Q: The target is an acyl carrier protein from a Deltaproteobacteria bacterium. Its site pairs a strand edge, whose backbone offers hydrogen bonds, with a helix where nonpolar and charged side chains sit close together. How does a 71-residue minibinder satisfy both?

Here is the target: MGSGRHSPRRVPPVSGRWGMEEFVEADVRRLVADHLGVGTEELVAEVSLRDELAADSLDLVELAMALEAEFAIVVPERILDQVRTYGDLVQATGLLIRTRCEEEAGGAERPLRMWVRITPPAGGSAGTLERTGWLTPYTAETVAEDALRAGDGARLELTVAASTVEGLAQVRQQFARLGKRGVQVTVRRDHRPPELPVQSTADRVA

And the starting binder: MTAREFYEKYGEDYAIDEIEWVDNPDGTVNMKITLAPRPGKPGLPPEPVRLDFPSAEEAEAFLLELARLFR

A model of the two together, with the target as the first chain:
Amino acid sequence: MGSGRHSPRRVPPVSGRWGMEEFVEADVRRLVADHLGVGTEELVAEVSLRDELAADSLDLVELAMALEAEFAIVVPERILDQVRTYGDLVQATGLLIRTRCEEEAGGAERPLRMWVRITPPAGGSAGTLERTGWLTPYTAETVAEDALRAGDGARLELTVAASTVEGLAQVRQQFARLGKRGVQVTVRRDHRPPELPVQSTADRVA
Amino acid sequence: MTAREFYEKYGEDYAIDEIEWVDNPDGTVNMKITLAPRPGKPGLPPEPVRLDFPSAEEAEAFLLELARLFR
């Protein structure tokens, strides 16, 4: 997403930034590994769930149910039938989550765009982490975990696309407990958020 | 400064552009509010307004009242 084009990020030098799919993919990876009894390193995009990971039809149904519970989505049987690889599953899950979030936002209440910077404490060897994506309960928890992993004295800076001034208070509350864990939290409401590339989708599925 | 005083000073001519909320370890809050002129209103943006609150509860009360006034 960007200015004046289908994906108008005019100067994304090299997007090393994660989007919604990176948040989704981490949880999908965990669920698949747990349900199929495989190591997370075996889950490359091209791996066949049936032929290479030995998933049967019951495994796929149970996995779909786990995804539905984790992400509060509905996985239509027709979509599940078209999934062959781990990459297909990640993509389908991401599409369903985006569709749910956009529909729940209904008019003015779409998920907020967010930009995150996590700066580790002075003297640590870790580098500053920057991420972009949508603010959802899942991504908020992932961001909080990353901030805590950076250590006592880390700074979490979160910038969200403007919705309302009340919305800022709600966003801040999601991260307020990190202060007791030694993380300094800064939340900004920006009227004009930076643009992000729009992921390719065929159509919206309700 | 109260949310009412803030609104009386800025609300007719400006809209809220950015808000920065910083939670400090001692429980105090720093807030910075950046303003932009409303459409059709002449003038330069003022300097950002910096506010300090003794607690998150007071900062939240200010912010919610400000939202009500600027609605």

A: The structures and outcomes here are all computed, so they are plausible estimates rather than measurements. The binder's first strand pairs with that edge, the backbones of I19, W21 and D23 bonding to target R189, V187 and V185. Binder E20 and D23 form salt bridges with target R188 and R172, while the binder's second helix rests against target V165, E166 and A169. Residues numbered above 71 always belong to the target here, and the rest to the binder.

Q: Does W21D+L63F make the binder bind the target better?

A: No, it is predicted to bind worse. W21 originally lies against R172, and L63, on the second helix, against V165 and A169. The variant has no reliable placement, so contacts can't show whether the new acid or the larger ring is responsible.

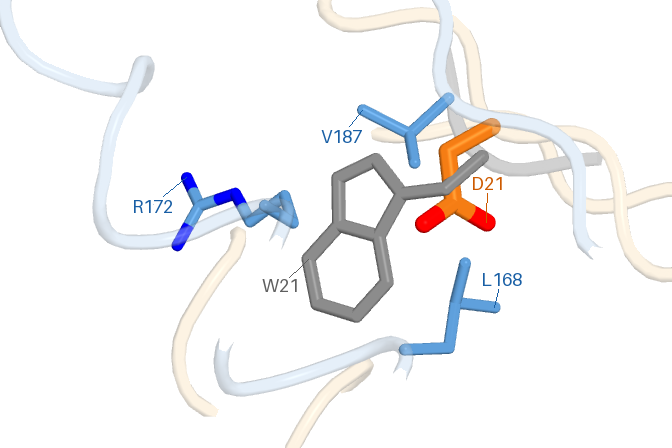
W21D overlaid on the earlier pose near target L168, R172 and V187, with the old side chain gray, the new one orange and target residues blue. Here and below, any dashes link polar atoms that lie close in one sampled model; the discussion ignores those that don't recur across predictions.

Q: Is binding better after E20Y+R71S, or not?

A: It's far worse in the prediction, with no trustworthy pose. Tyrosine cannot replace E20's salt bridge to R188, whereas R71, at the binder's tail, has no steady contact to lose. That suggests E20Y is the costlier mutation, without proving it.

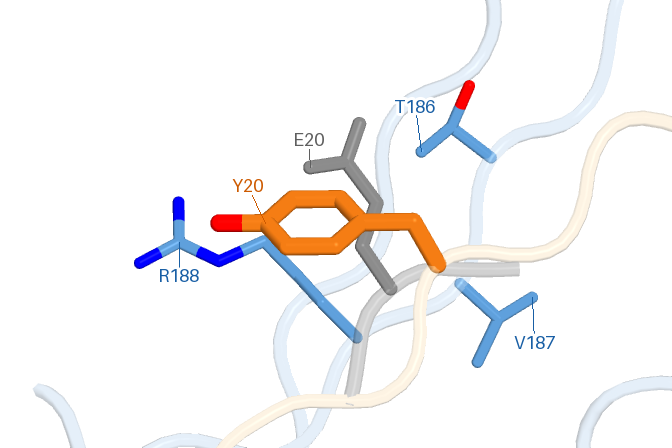
E20Y beside target T186, V187 and R188.

Q: Tell me what A67G does to affinity for the target.

A: It raises predicted affinity greatly, making this the best design so far. A67 presses against V165 and E166 from the second helix, while glycine only grazes them. I16 now meets V165, and W21 adds A169 and V187, though V22 loses Q184 and L63 loses V165. Removing the methyl group probably lets the surfaces settle together differently.

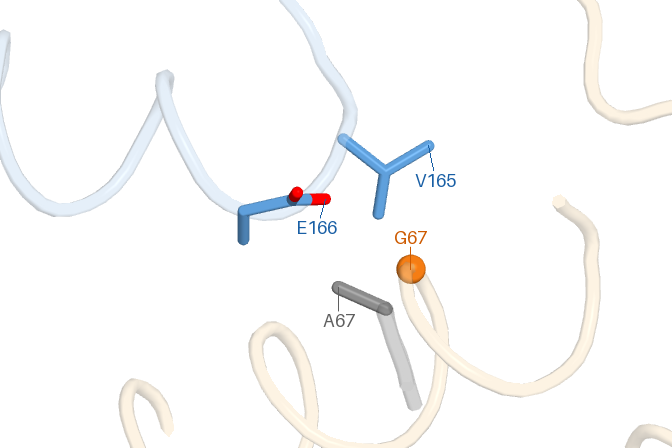
A67G facing target V165 and E166.

Q: Give me a call on adding I19L+W21A: keep, cut, or indifferent?

A: Keep; predicted binding improves, and both mutations join G67 in the best design so far. Leucine retains the nonpolar contacts with V165 and L168 but no longer leans on R189. Alanine gives up tryptophan's packing against A169, R172 and V187. Both backbone bonds survive, and further along, V22 and N24 engage Q184 and P25 meets G182, while D17 leaves H191 and E60 leaves A169. Less bulk may help that end of the strand lie closer.

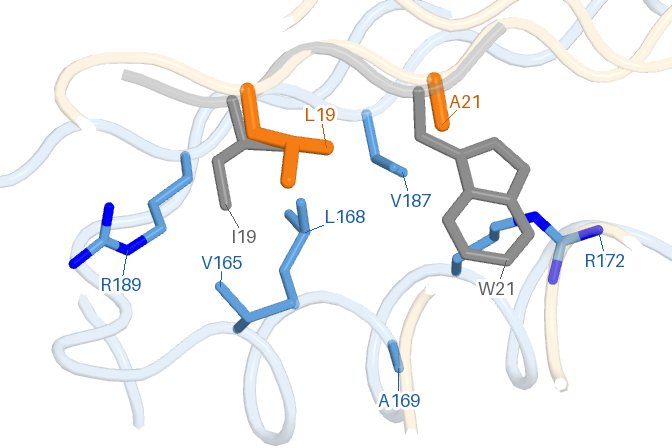
I19L+W21A among target V165, L168, A169, R172, V187 and R189.

Q: Which direction does binding move with L19I+R68A?

A: Nowhere much; the prediction is about flat, so neither mutation is carried forward. Isoleucine makes the same contacts as leucine. On the helix, R68 only brushes E166, and A68 makes a backbone hydrogen bond to it, while the bonds from I16 to R189 and E60 to Q173 disappear. Position 19 seems to accept either isomer, hinting that W21A matters more in the preceding gain.

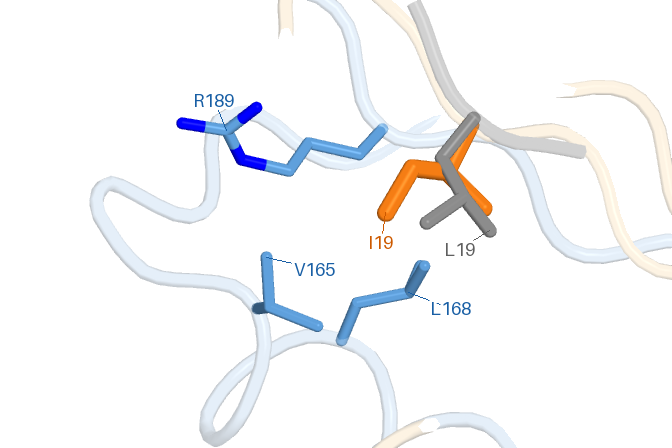
L19I beside target V165, L168 and R189.

Q: Does V22F+E60K impair binding to the target?

A: Yes, modelled binding is badly impaired. V22 touches Q184 and T186 on the target strand, but phenylalanine keeps only T186. On the helix, lysine replaces E60's hydrogen bond to Q173 with simple packing. L19 also loses V165, and P25 loses Q184. The ring may disturb the strand pairing, or the positive charge may be unwelcome near R172.

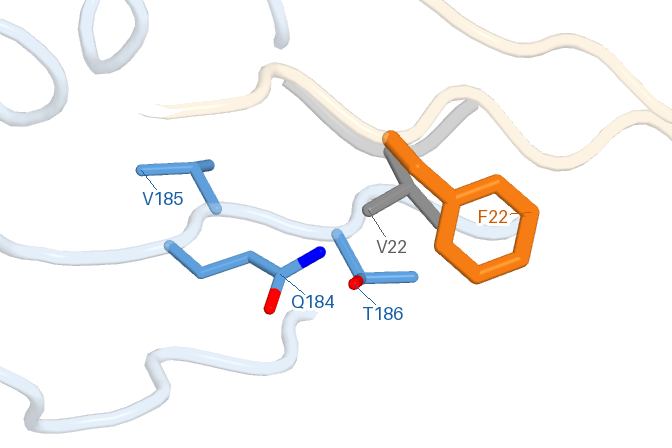
V22F across from target Q184, V185 and T186.

Q: Does L19V+D23L give better binding?

A: No, binding is expected to be far worse, and the binder's placement becomes uncertain. Valine has less reach than L19 toward V165 and L168, and leucine cannot supply D23's salt bridge to R172. Either could contribute.

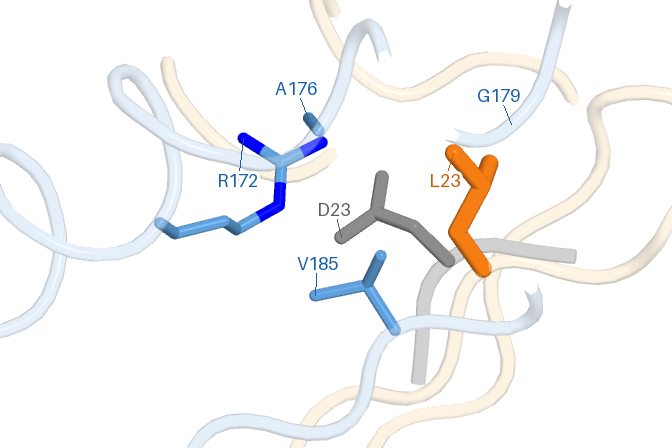
D23L overlaid on the earlier pose, with target R172, A176, G179 and V185.

Q: Is binding better after A21D+D23Q?

A: No, it's predicted to be worse. A21 offers only its backbone bond to V187, and aspartate adds a salt bridge to R172. Meanwhile Q23 trades its own bridge for a hydrogen bond to R172's backbone, and L19 loses V165. The strands stay paired, but moving the negative charge apparently doesn't reproduce the original fit.

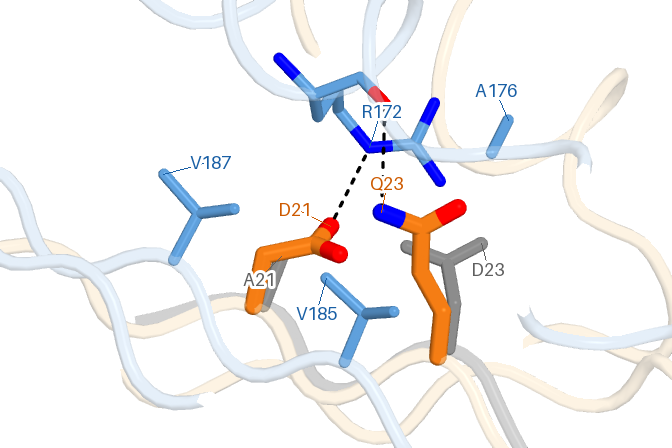
A21D+D23Q near target R172, A176, V185 and V187.

Q: What does A59E+G67D do to affinity?

A: It lowers computed affinity sharply, leaving no dependable pose. Both helix positions start with only glancing contacts, A59 with R172 and G67 with V165 and E166. Aspartate plausibly crowds a spot where even alanine is disfavored, and may repel E166, though A59E could share the blame.

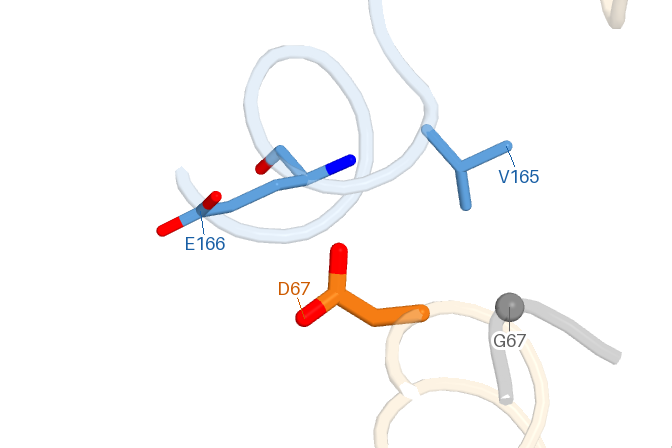
G67D facing target V165 and E166.

Q: Keep, cut, or indifferent on D23R?

A: Cut; predicted binding worsens greatly. No convincing complex emerges, but this single mutation does isolate position 23. Aspartate pairs with R172, and arginine would turn that attraction into repulsion while demanding more room.

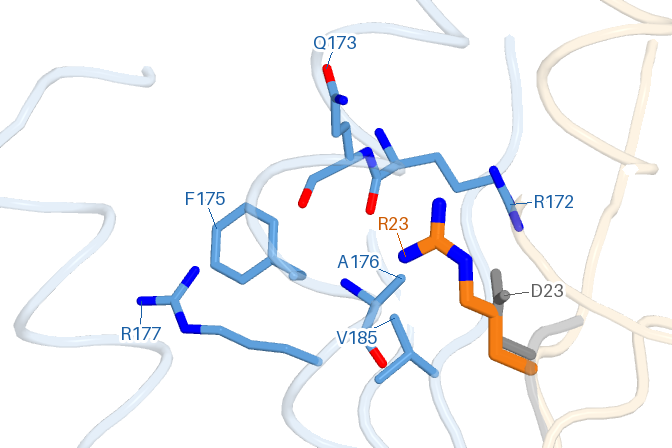
D23R overlaid on the earlier pose, with target R172, Q173, F175, A176, R177 and V185.

Q: Which way does binding move with D23N+R71M?

A: Steeply downward in the prediction, with the pose unresolved. In the best design so far, D23 bridges to R172, and R71 now bridges to E166. These mutations remove both charges. Asparagine is nearly aspartate's shape, so charge looks important, but the two losses can't be separated.

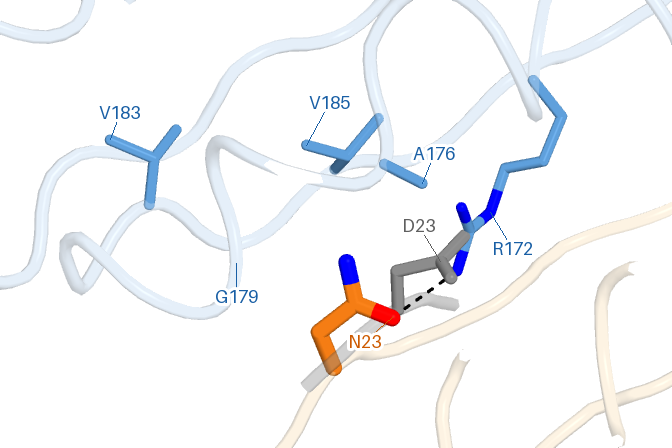
D23N among target R172, A176, G179, V183 and V185.

Q: Does D23V+R68W impair binding?

A: Yes, expected binding is severely impaired, and there is no reliable structure to inspect. Valine removes the charge facing R172, while tryptophan puts a large ring where R68 only skims E166. The other results at position 23 make the lost bridge the likelier cause.

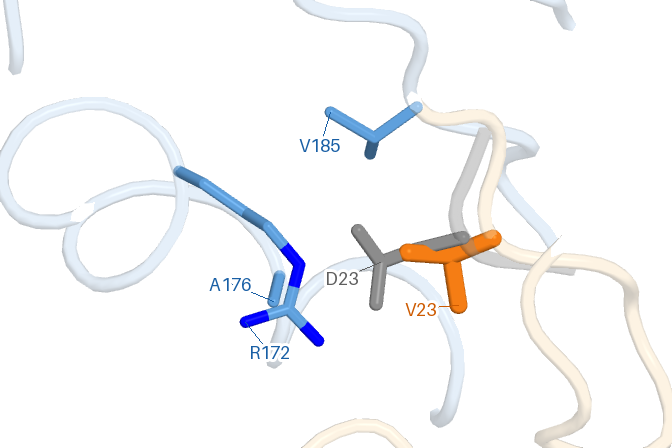
D23V overlaid on the earlier pose, with target R172, A176 and V185.

Q: Does D17E+A59D make the binder bind better?

A: No, predicted binding is far worse. D17, early in the strand, hardly reaches R189 and H191, while E17 makes a backbone hydrogen bond to H191. D59 turns alanine's faint contact with R172 into a salt bridge, and L66 gains V165. A56 does lose its backbone bond to R172, but the contacts don't readily explain so large a drop.

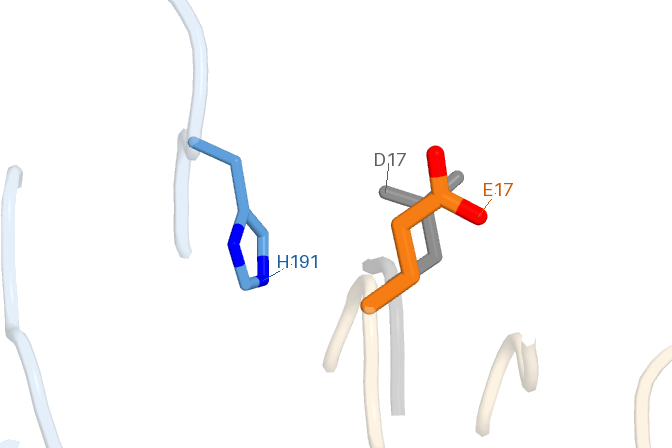
D17E next to target H191.

Q: Is binding better after N24F+E60Q, or not?

A: Better, yes, by the prediction, and this becomes the best design so far. At the strand's end, F24 lies against Q184 in place of asparagine's hydrogen bond. Q60 keeps glutamate's bond to Q173, adds bonds to R172 and the backbone of A169, and nestles against A169 and Q173. An amide can donate hydrogen bonds as well as accept them, which may suit this patch, although neither mutation is tested alone.

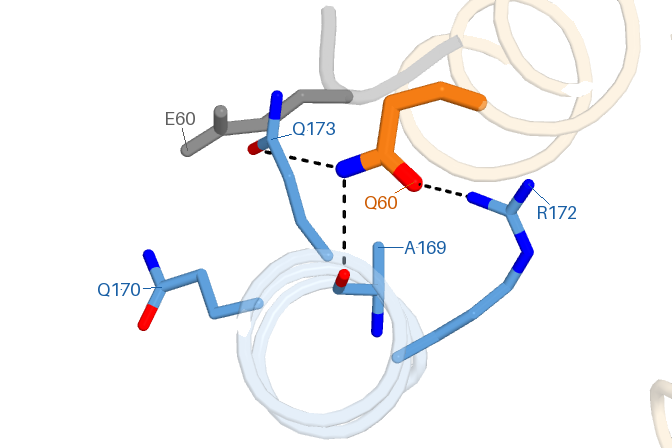
E60Q facing target A169, Q170, R172 and Q173.

Q: Tell me what A21L+A59Q does to affinity.

A: It lowers modelled affinity a great deal. Leucine keeps A21's backbone bond and adds contact with L168 and R172. Glutamine hydrogen-bonds to R172, which A59 scarcely reaches, and L64 gains E166. Those gains don't account for the result. Possibly the larger side chains crowd R172, which already has several partners.

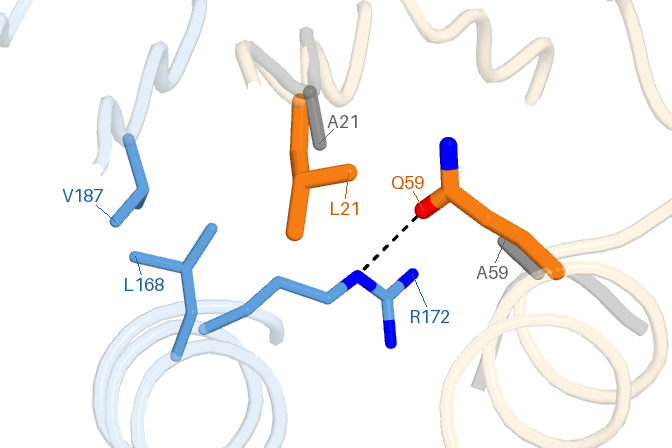
A21L+A59Q around target L168, R172 and V187.

Q: What's your call on E20R+Q60D?

A: Cut; predicted binding worsens. R20 still lies against T186 and R188, but puts a like charge where the salt bridge was. D60 bridges to R172 and bonds to Q173, yet loses glutamine's hold on A169. L19 also loses V165, and A56 its bond to R172. Repulsion and shorter reach may both play a part.

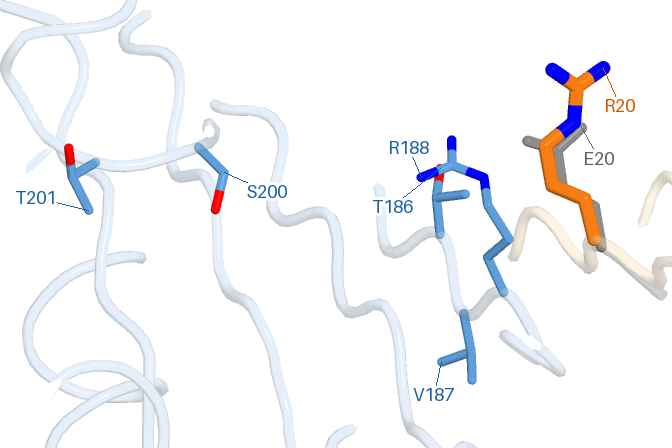
E20R near target T186, V187, R188, S200 and T201.

Q: Which design comes out best overall?

A: The one carrying I19L+W21A+N24F+E60Q+A67G. It is predicted to bind far better than the start, and its interface is modelled with confidence.

Its sequence is: MTAREFYEKYGEDYAIDELEAVDFPDGTVNMKITLAPRPGKPGLPPEPVRLDFPSAEEAQAFLLELGRLFR

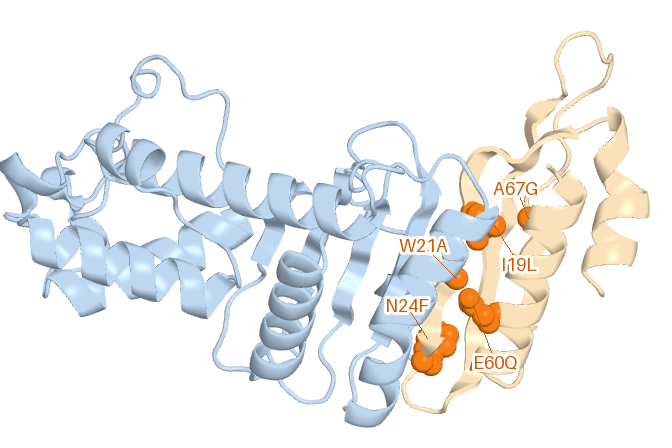
The whole final complex, with the target pale blue, the binder pale orange and side chains that differ from the start as orange spheres.

Q: So what does this target want from a binder?

A: The predictions favor a strand whose backbone at 19, 21 and 23 pairs with target R189, V187 and V185. Along it they favor leucine or isoleucine at 19 against V165 and L168, glutamate at 20 opposite R188, a small alanine at 21, and especially aspartate at 23 for R172. V22 and F24 cover Q184. On the helix they favor glutamine at 60 for A169, R172 and Q173, and glycine at 67 to leave room for V165 and E166, with the tail's R71 pairing with E166.

They disfavor replacing D23 or E20, or enlarging positions 21, 22, 59 and 67, even when that adds a salt bridge or hydrogen bond. Only A67G and D23R are tested singly, so the other preferences are inferences from paired mutations.